Researcher: What surface does this 63-residue minibinder cover on the Typhavirus polyketide cyclase?

The target is: MTTDNEIKGTFDAPGTTIWATIRADQLVPGDNMALITEWGRMVVEEAYLVTRRNRVLVIGELTDHHAAGQRDYVSVKADDQVGIFYTITEGNGWSREAPGEWTYSDAWGVLALVTGGTTGTSWEYRVVDPDHPGGNPLATGLHARLPEAQRAVMSALEQLKANRQDRS

The starting binder is: MSLSDDKFAKLLDLLESTSDPEERKEIIKEIKEQLEESLENGEISAEVFLDIMDIVEEIKKKQ

Here is the predicted structure of the unmutated complex.
């Protein structure tokens, strides 16, 4: 079983399914979650933390299941580990350099890096300062999920692009 | 909350009094649909949702 946010599985193939283990209280809409008591998956539509009961009420659409397409619910302890799945498509600027190491590049070079710890810690993104590539990043942050870190890179690059246009 | 309590009490009573497996499945489906609607509309909390489903599970164990 993988640790929190660590990527395990086949890399570099288009359409490759990658899965991670996260705490249930970190589930968000859009997550593709492995069901706990039966075979199948659920695309999370809503996740409600019920603090008094230490549980998360998850509502979503069943997939890879005999009742696929139906909306259902699961309840899970908030601090239990749950499996989530996502598909990484090589291209569109993203490349996997190693387990836990991703780059975003254009024709001119690497624009950003996203790295994950081997112990299942957070994913760190760093937007490269082209004037100081080994120095302080132009933007950085920590996220529980690889796609969150990737989206943060894209948002930061868009903001930096907008700032340059405003100065022009 | 009293209107929500009344309708769920009736559905839970119906479930408890029904022995046919296919009818029980339809009643449980109706309970889930009503719970989802009530939660979405803000008429119940997620905690009440779970409380009612705990009762459904207890009824299933008795059958």
């Amino acid at each position: 079983m993988t640790t929190d946010n660590e990527i395990k599985g086949t890399f570099d193939a288009p359409g490759t399914t990658i899965w991670a283990t996260i705490r249930a209280d970190q589930l968000v809409p859009g997550d593709n979650m492995a069901l706990i008591t039966e075979w199948g998956r659920m695309v999370v539509e809503e996740a409600y933390l019920v603090t008094r009961r230490n549980r998360v009420l998850v509502i979503g659409e069943l997939t890879d299941h005999h009742a696929a397409g139906q909306r259902d619910y699961v309840s899970v302890k908030a601090d239990d580990q749950v499996g989530i799945f996502y598909t990484i498509t090589e291209g569109n600027g993203w490349s996997r350099e190693a387990p836990g190491e991703w780059t975003y590049s254009d024709a001119w070079g690497v624009l950003a890096l996203v790295t994950g710890g081997t112990t299942g810690t957070s994913w760190e993104y760093r937007v490269v300062d082209p004037d100081h590539p080994g120095g302080n990043p132009l933007a950085t942050g920590l996220h529980a999920r690889l796609p969150e870190a990737q989206r943060a890179v894209m948002s930061a690059l868009e903001q930096l692009k907008a700032n340059r246009q405003d100065r022009s | 909350m009293s209107l929500s309590d009344d309708k769920f009490a009736k559905l839970l009573d119906l479930l408890e009094s029904t022995s046919d497996p296919e009818e029980r499945k339809e009643i449980i489906k109706e309970i889930k649909e009503q719970l989802e609607e009530s939660l979405e509309n803000g008429e119940i909390s997620a905690e009440v949702f779970l409380d009612i489903m705990d009762i459904v599970e207890e009824i299933k164990k008795k059958q």

Modeller: Its second and third helices cover strands bearing the target's Tyr48, Val50, Leu57, Ile59 and Tyr73. Around these lie the target's acidic Glu45, Glu46 and Asp72 and basic Arg52, Arg53 and Arg71. All structures and outcomes here are computed, with no experimental support. Each step is compared with the running best, initially the starting binder.

Researcher: Binder Lys32 forms a salt bridge with target Asp72 and touches Tyr73, while binder Asp51 pairs with target Arg53. What happens with K32A and D51Q?

Modeller: Predicted binding decreases sharply, and no reliable pose emerges. Losing two salt bridges is a plausible cause, though their shares cannot be separated.

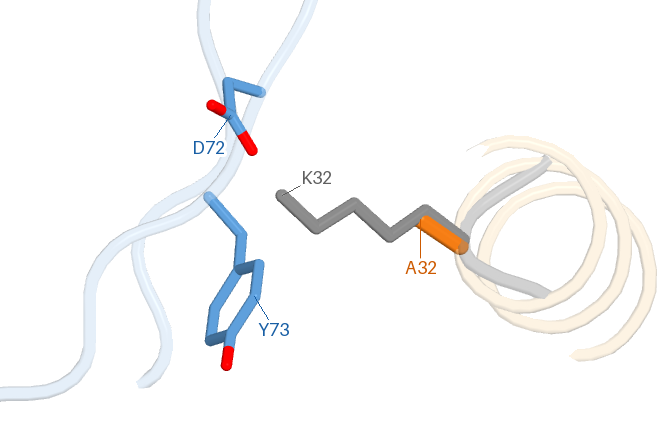
K32A, overlaid on the earlier pose near Asp72 and Tyr73, with the old side chain gray, the new orange and target residues blue. These views use one predicted model apiece and draw its polar contacts as dashes; only those that persist from model to model count as bonds in the text.

Researcher: Binder Glu40 sits near the like-charged target Glu46, and binder Phe49 rests on target Leu57 and Tyr73. Are E40Q and F49Q likely to make it stickier?

Modeller: No, likely far less sticky, with no dependable placement. Replacing a hydrophobic ring with a polar amide probably outweighs any relief from repulsion.

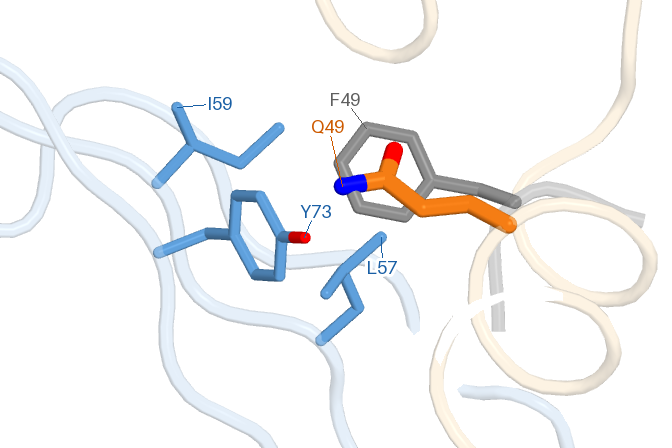
F49Q beside target Leu57, Ile59 and Tyr73.

Researcher: F49W enlarges that ring, and D54N neutralizes binder Asp54, which pairs with target Arg53. Does recognition improve?

Modeller: No, predicted recognition worsens, and the pose is uncertain. Tryptophan may be too bulky, the lost charge may matter, or both.

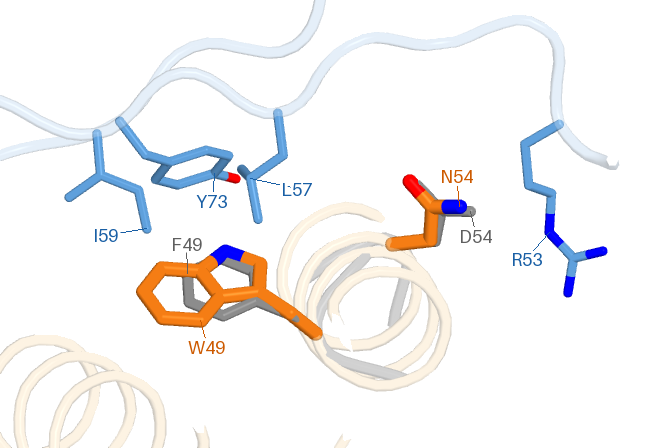
F49W and D54N with target Arg53, Leu57, Ile59 and Tyr73.

Researcher: Binder Glu47, in the third helix, touches target Val50 and pairs with Arg52. What does E47Y do?

Modeller: Modelled binding decreases. There is no trustworthy pose to explain why, but a large aromatic ring may fit this charged edge poorly.

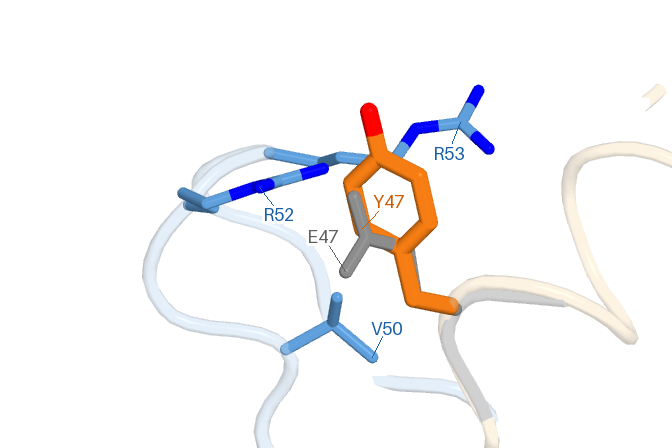
E47Y, overlaid on the earlier pose near target Val50, Arg52 and Arg53.

Researcher: Binder Glu36, in the second helix, lies against target Arg71 in a salt bridge. Would E36F be stickier?

Modeller: Yes, it is predicted to be stickier and becomes the running best. Phe36 contacts target Ile59, Arg71 and Asp72. Covering the isoleucine and the arginine's carbon chain probably repays the lost salt bridge.

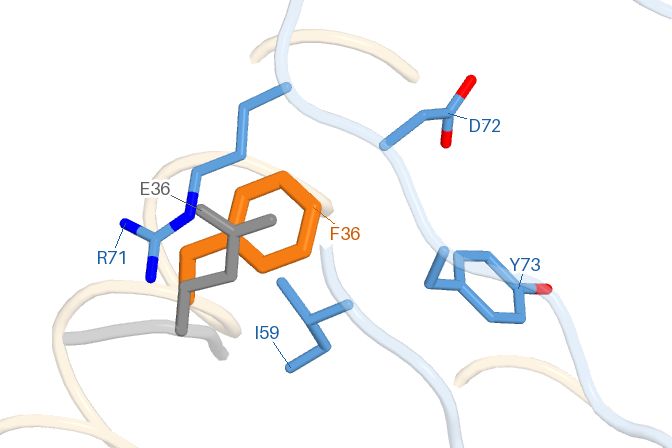
E36F with target Ile59, Arg71, Asp72 and Tyr73.

Researcher: Binder Leu39 leans on target Tyr48, and binder Glu47 pairs with target Arg52. Do L39R and E47R improve recognition?

Modeller: No, computed recognition is much worse, and the binder cannot be placed reliably. One arginine may bury a charge, while the other may repel target Arg52.

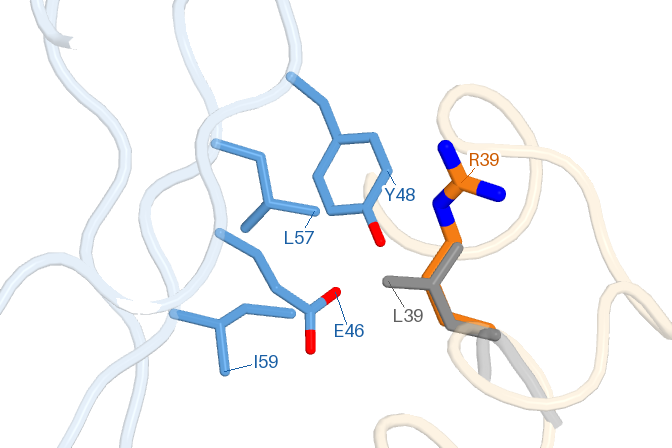
L39R, overlaid on the earlier pose near target Glu46, Tyr48, Leu57 and Ile59.

Researcher: Suppose L39Y replaces that leucine, and M53K replaces binder Met53, which touches target Tyr73. What happens?

Modeller: Predicted binding falls steeply. Binder Tyr39 hydrogen-bonds to target Glu46 and touches Ile59 instead of Tyr48. Binder Lys53 still meets target Tyr73 but approaches Arg55. That repulsion or the lost Tyr48 contact may outweigh gains elsewhere, including a salt bridge from binder Asp54 to target Arg55.

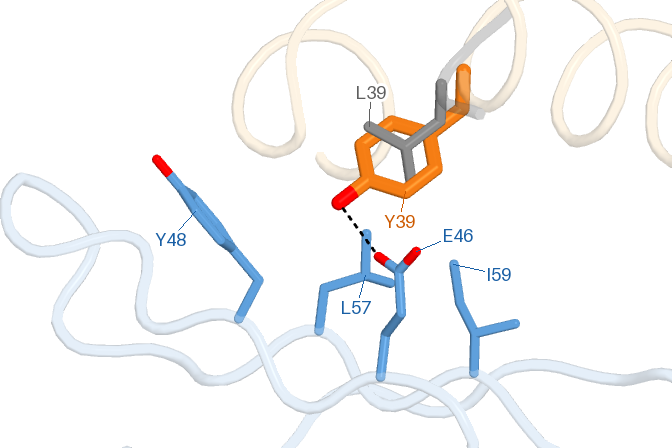
L39Y with target Glu46, Tyr48, Leu57 and Ile59.

Researcher: Binder Leu50 nestles against target Val50, Arg53 and Leu57. Is L50A likely to be stickier?

Modeller: No, it is expected to be less sticky. Ala50 reaches only target Arg53, so it seems too short to cover the hydrophobic patch.

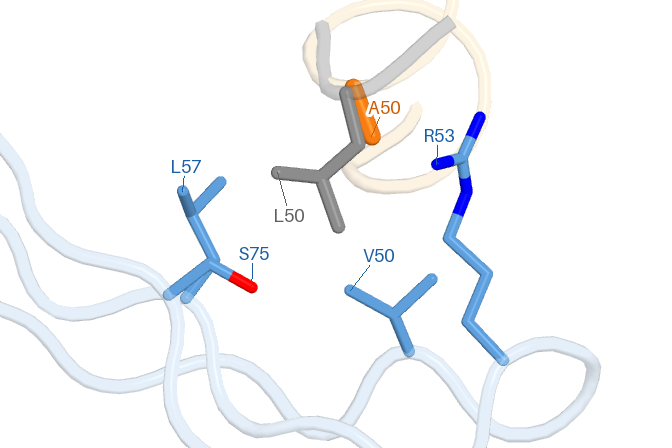
L50A with target Val50, Arg53, Leu57 and Ser75.

Researcher: Binder Phe49 spans target Leu57 and Tyr73. Does F49I alone improve recognition?

Modeller: No, predicted recognition worsens. Ile49 keeps target Leu57 but loses Tyr73, suggesting that the ring's reach and shape matter beyond simple hydrophobicity.

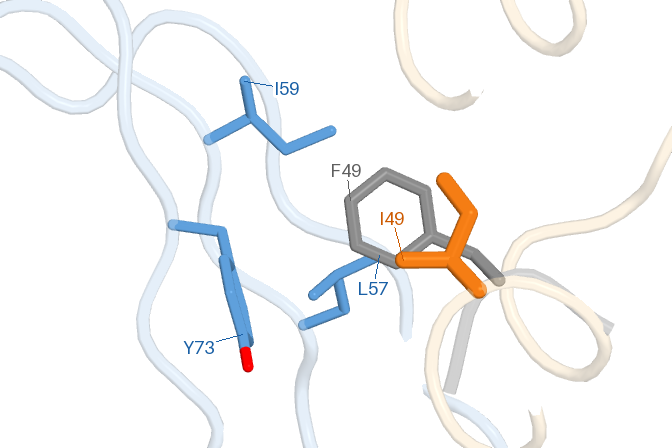
F49I beside target Leu57, Ile59 and Tyr73.

Researcher: Binder Glu37 has no stable target contact, and binder Leu39 touches target Tyr48. What happens with E37K and L39I?

Modeller: Modelled binding increases, and both mutations join E36F in the running best. Lys37 makes no lasting contact, while Ile39 touches target Tyr48 and Ile59. Binder Ala46 gains target Leu57 and binder Phe49 gains target Ile59, though binder Leu50 loses target Val50. Isoleucine's branching may fit more snugly, but this step isolates neither mutation.

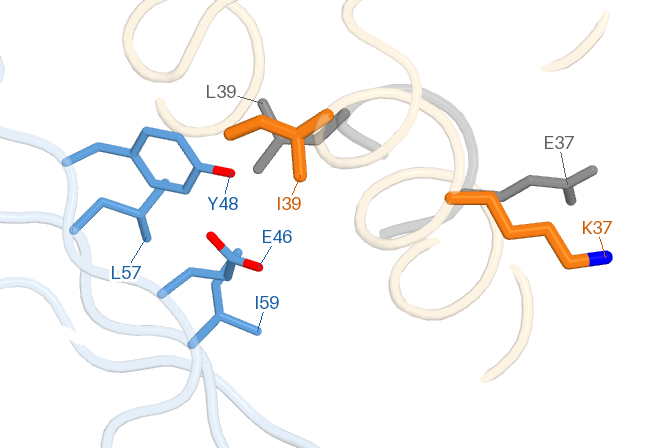
L39I and E37K, with target Glu46, Tyr48, Leu57 and Ile59.

Researcher: Binder Glu40 now pairs with target Arg71, and binder Met53 rests on target Tyr73. Would E40L and M53S be stickier?

Modeller: No, predicted binding is about unchanged, so neither is kept. Leu40 only grazes target Glu45, Glu46, Tyr48 and Arg71, while Ser53 touches and hydrogen-bonds to target Tyr73. That bond and added packing elsewhere may offset the lost salt bridge.

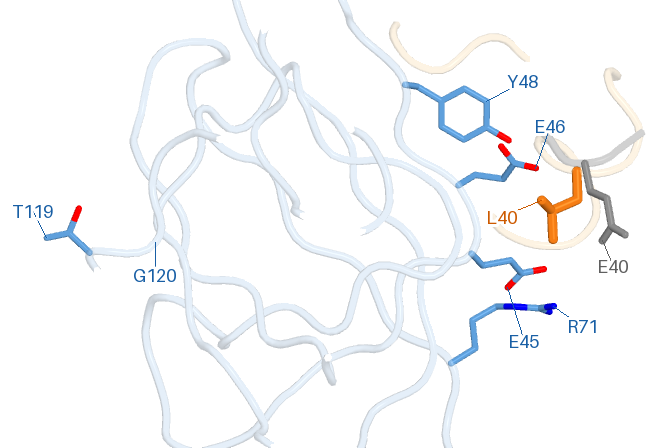
E40L with target residues including Glu45, Glu46, Tyr48 and Arg71.

Researcher: Binder Phe36 covers target Ile59, Arg71 and Asp72, while binder Glu57 has no regular partner on the target. Do F36R and E57P improve recognition?

Modeller: No, computed recognition worsens greatly, and the pose shifts. Arg36 retains only target Arg71, putting like charges together. Pro57 makes no stable contact but may disrupt the third helix, so either mutation could be responsible.

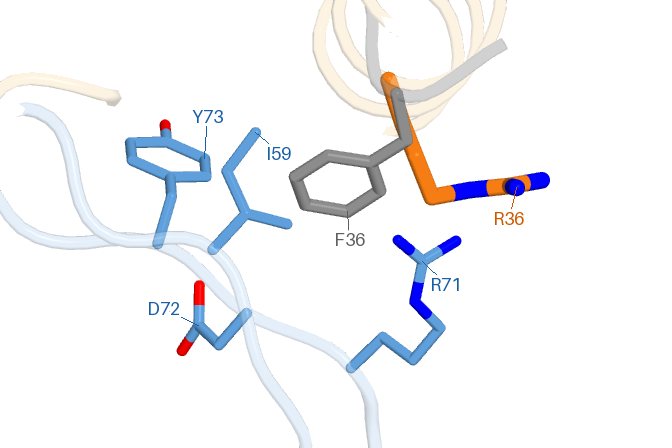
F36R with target Ile59, Arg71, Asp72 and Tyr73.

Researcher: Binder Phe49 contacts target Leu57, Ile59 and Tyr73, and binder Asp54 pairs with target Arg53. What do F49Y and D54Y do?

Modeller: Predicted binding drops sharply. Tyr49 keeps all three contacts, but Tyr54 finds no steady partner, and target Arg53 pairs with binder Glu47. Losing the Asp54 salt bridge or burying a hydroxyl could explain the drop.

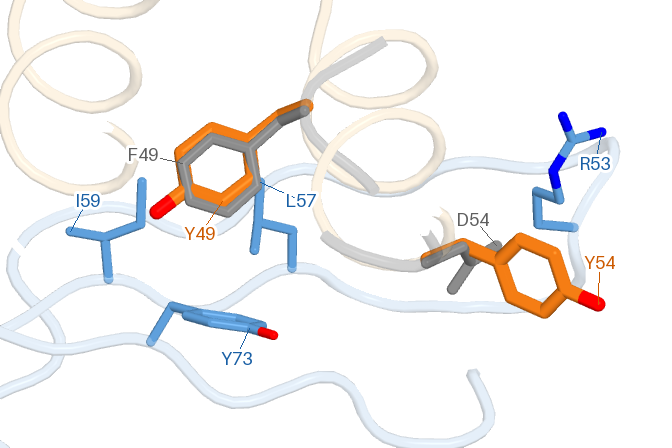
F49Y and D54Y with target Arg53, Leu57, Ile59 and Tyr73.

Researcher: Binder Lys32 pairs with target Asp72, and binder Leu50 now touches just target Arg53. Are K32H and L50Y likely to be stickier?

Modeller: No, the prediction is far less sticky. Tyr50 reaches target Val50, Arg53 and Leu57 and hydrogen-bonds to Ser75, while His32 touches target Tyr73 without the salt bridge. Binder Phe49 loses target Ile59, and binder Met53 loses target Tyr73. These losses apparently outweigh the new contacts.

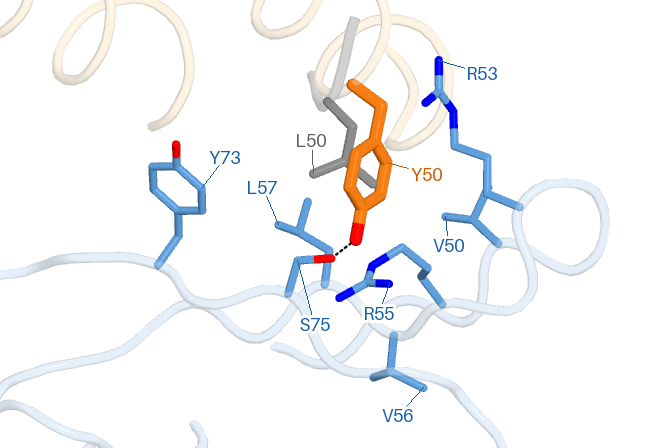
L50Y with target residues including Val50, Arg53, Leu57 and Ser75.

Researcher: Binder Lys7, in the first helix, makes no lasting target contact. Does K7R improve recognition?

Modeller: No, modelled recognition is essentially unaffected, and the running best stands. Arg7 also lacks a partner, as expected for a conservative swap away from the interface.

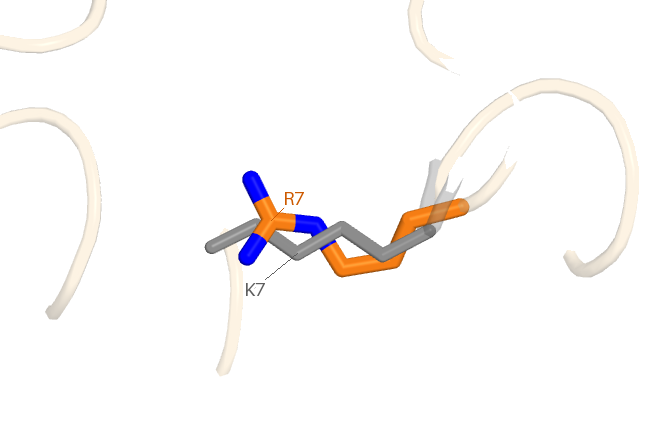
K7R, with no target residue near enough to draw.

Researcher: Binder Glu22 has no stable target contact, and binder Glu40 pairs with target Arg71. What happens with E22K and E40R?

Modeller: Predicted binding increases, giving a new running best. Arg40 forms salt bridges with target Glu45 and Glu46, which plausibly outweigh its proximity to target Arg71. Lys22 finds no steady partner, though it could contribute through overall charge.

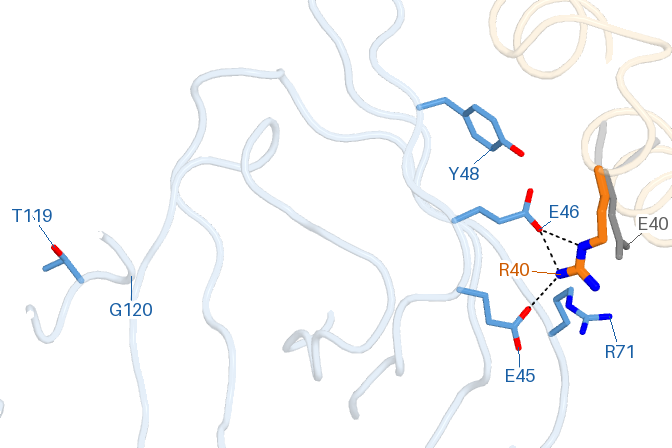
E40R with target residues including Glu45, Glu46, Tyr48 and Arg71.

Researcher: Binder Ala46 touches target Tyr48 and Leu57, while binder Glu47 touches target Val50 and pairs with Arg52. Would A46G and E47Q be stickier?

Modeller: No, expected binding is about the same, and neither is kept. Gly46 merely brushes target Val50 and Leu57, while Gln47 lies against target Val50 and Arg53. The lost contacts seem modest or compensated.

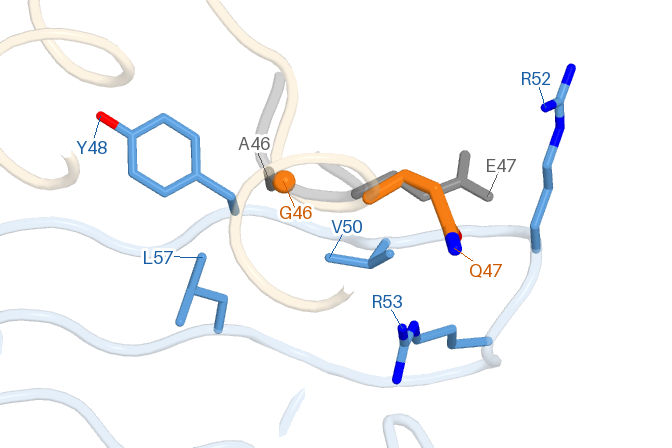
A46G and E47Q with target Tyr48, Val50, Arg52, Arg53 and Leu57.

Researcher: Does E47Q improve recognition alongside R24Q, given that binder Arg24 has no consistent target contact?

Modeller: No, predicted recognition is about unchanged, so the running best stays. Gln24 makes no stable contact, and Gln47 again meets target Val50 and Arg53. The salt bridge to target Arg52 looks dispensable.

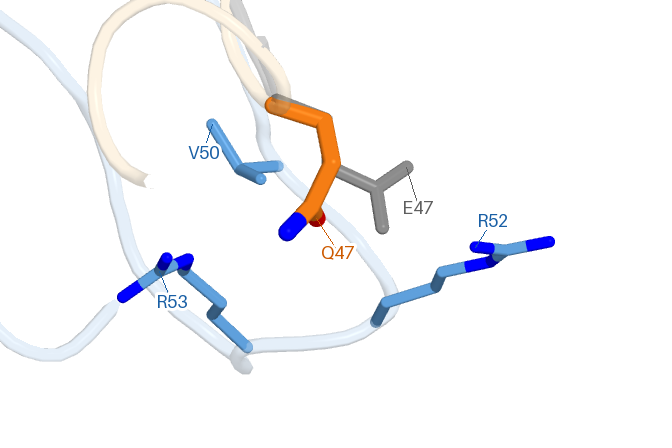
E47Q near target Val50, Arg52 and Arg53, with the old binder overlaid on the new pose.

Researcher: Which design is best overall?

Modeller: The one carrying E22K, E36F, E37K, L39I and E40R. Its interface is confidently modelled, and its predicted binding is far better than at the start.

Its sequence is: MSLSDDKFAKLLDLLESTSDPKERKEIIKEIKEQLFKSIRNGEISAEVFLDIMDIVEEIKKKQ

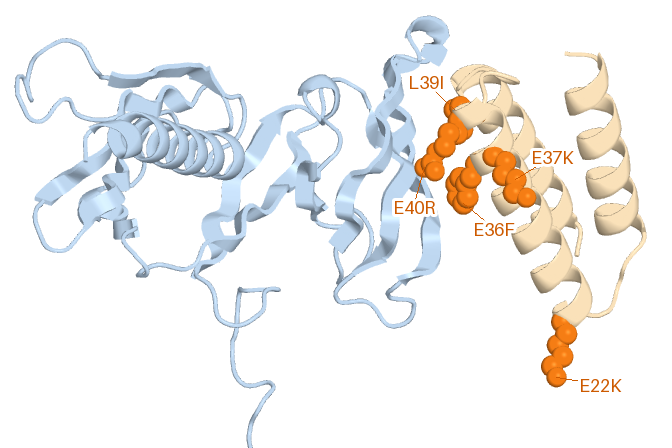
The final complex, with the target pale blue, the binder pale orange and the changed side chains as orange spheres.

Researcher: What does this target want from a binder?

Modeller: The predictions favor a hydrophobic center with matching charges around it. In the center, binder Phe36 covers target Ile59 and Arg71, binder Phe49 spans target Leu57, Ile59 and Tyr73, and binder Leu50 meets target Val50 and Arg53. Single mutations support all three. Binder Ile39 on target Tyr48 is favored only as part of a pair.

At the rim, the evidence also comes from paired mutations. It favors binder Lys32 facing target Asp72, binder Arg40 facing target Glu45 and Glu46, and binder Asp51 and Asp54 facing target Arg53. The binder appears to tolerate Gly46, Gln47 and Ser53 in the combinations tried.

The predictions argue against replacing binder Phe49, shortening Leu50 or putting tyrosine at 47. Less certainly, they disfavor positive charge at binder positions 36, 39, 47 and 53, tyrosine at 39, 50 and 54, and proline within the third helix.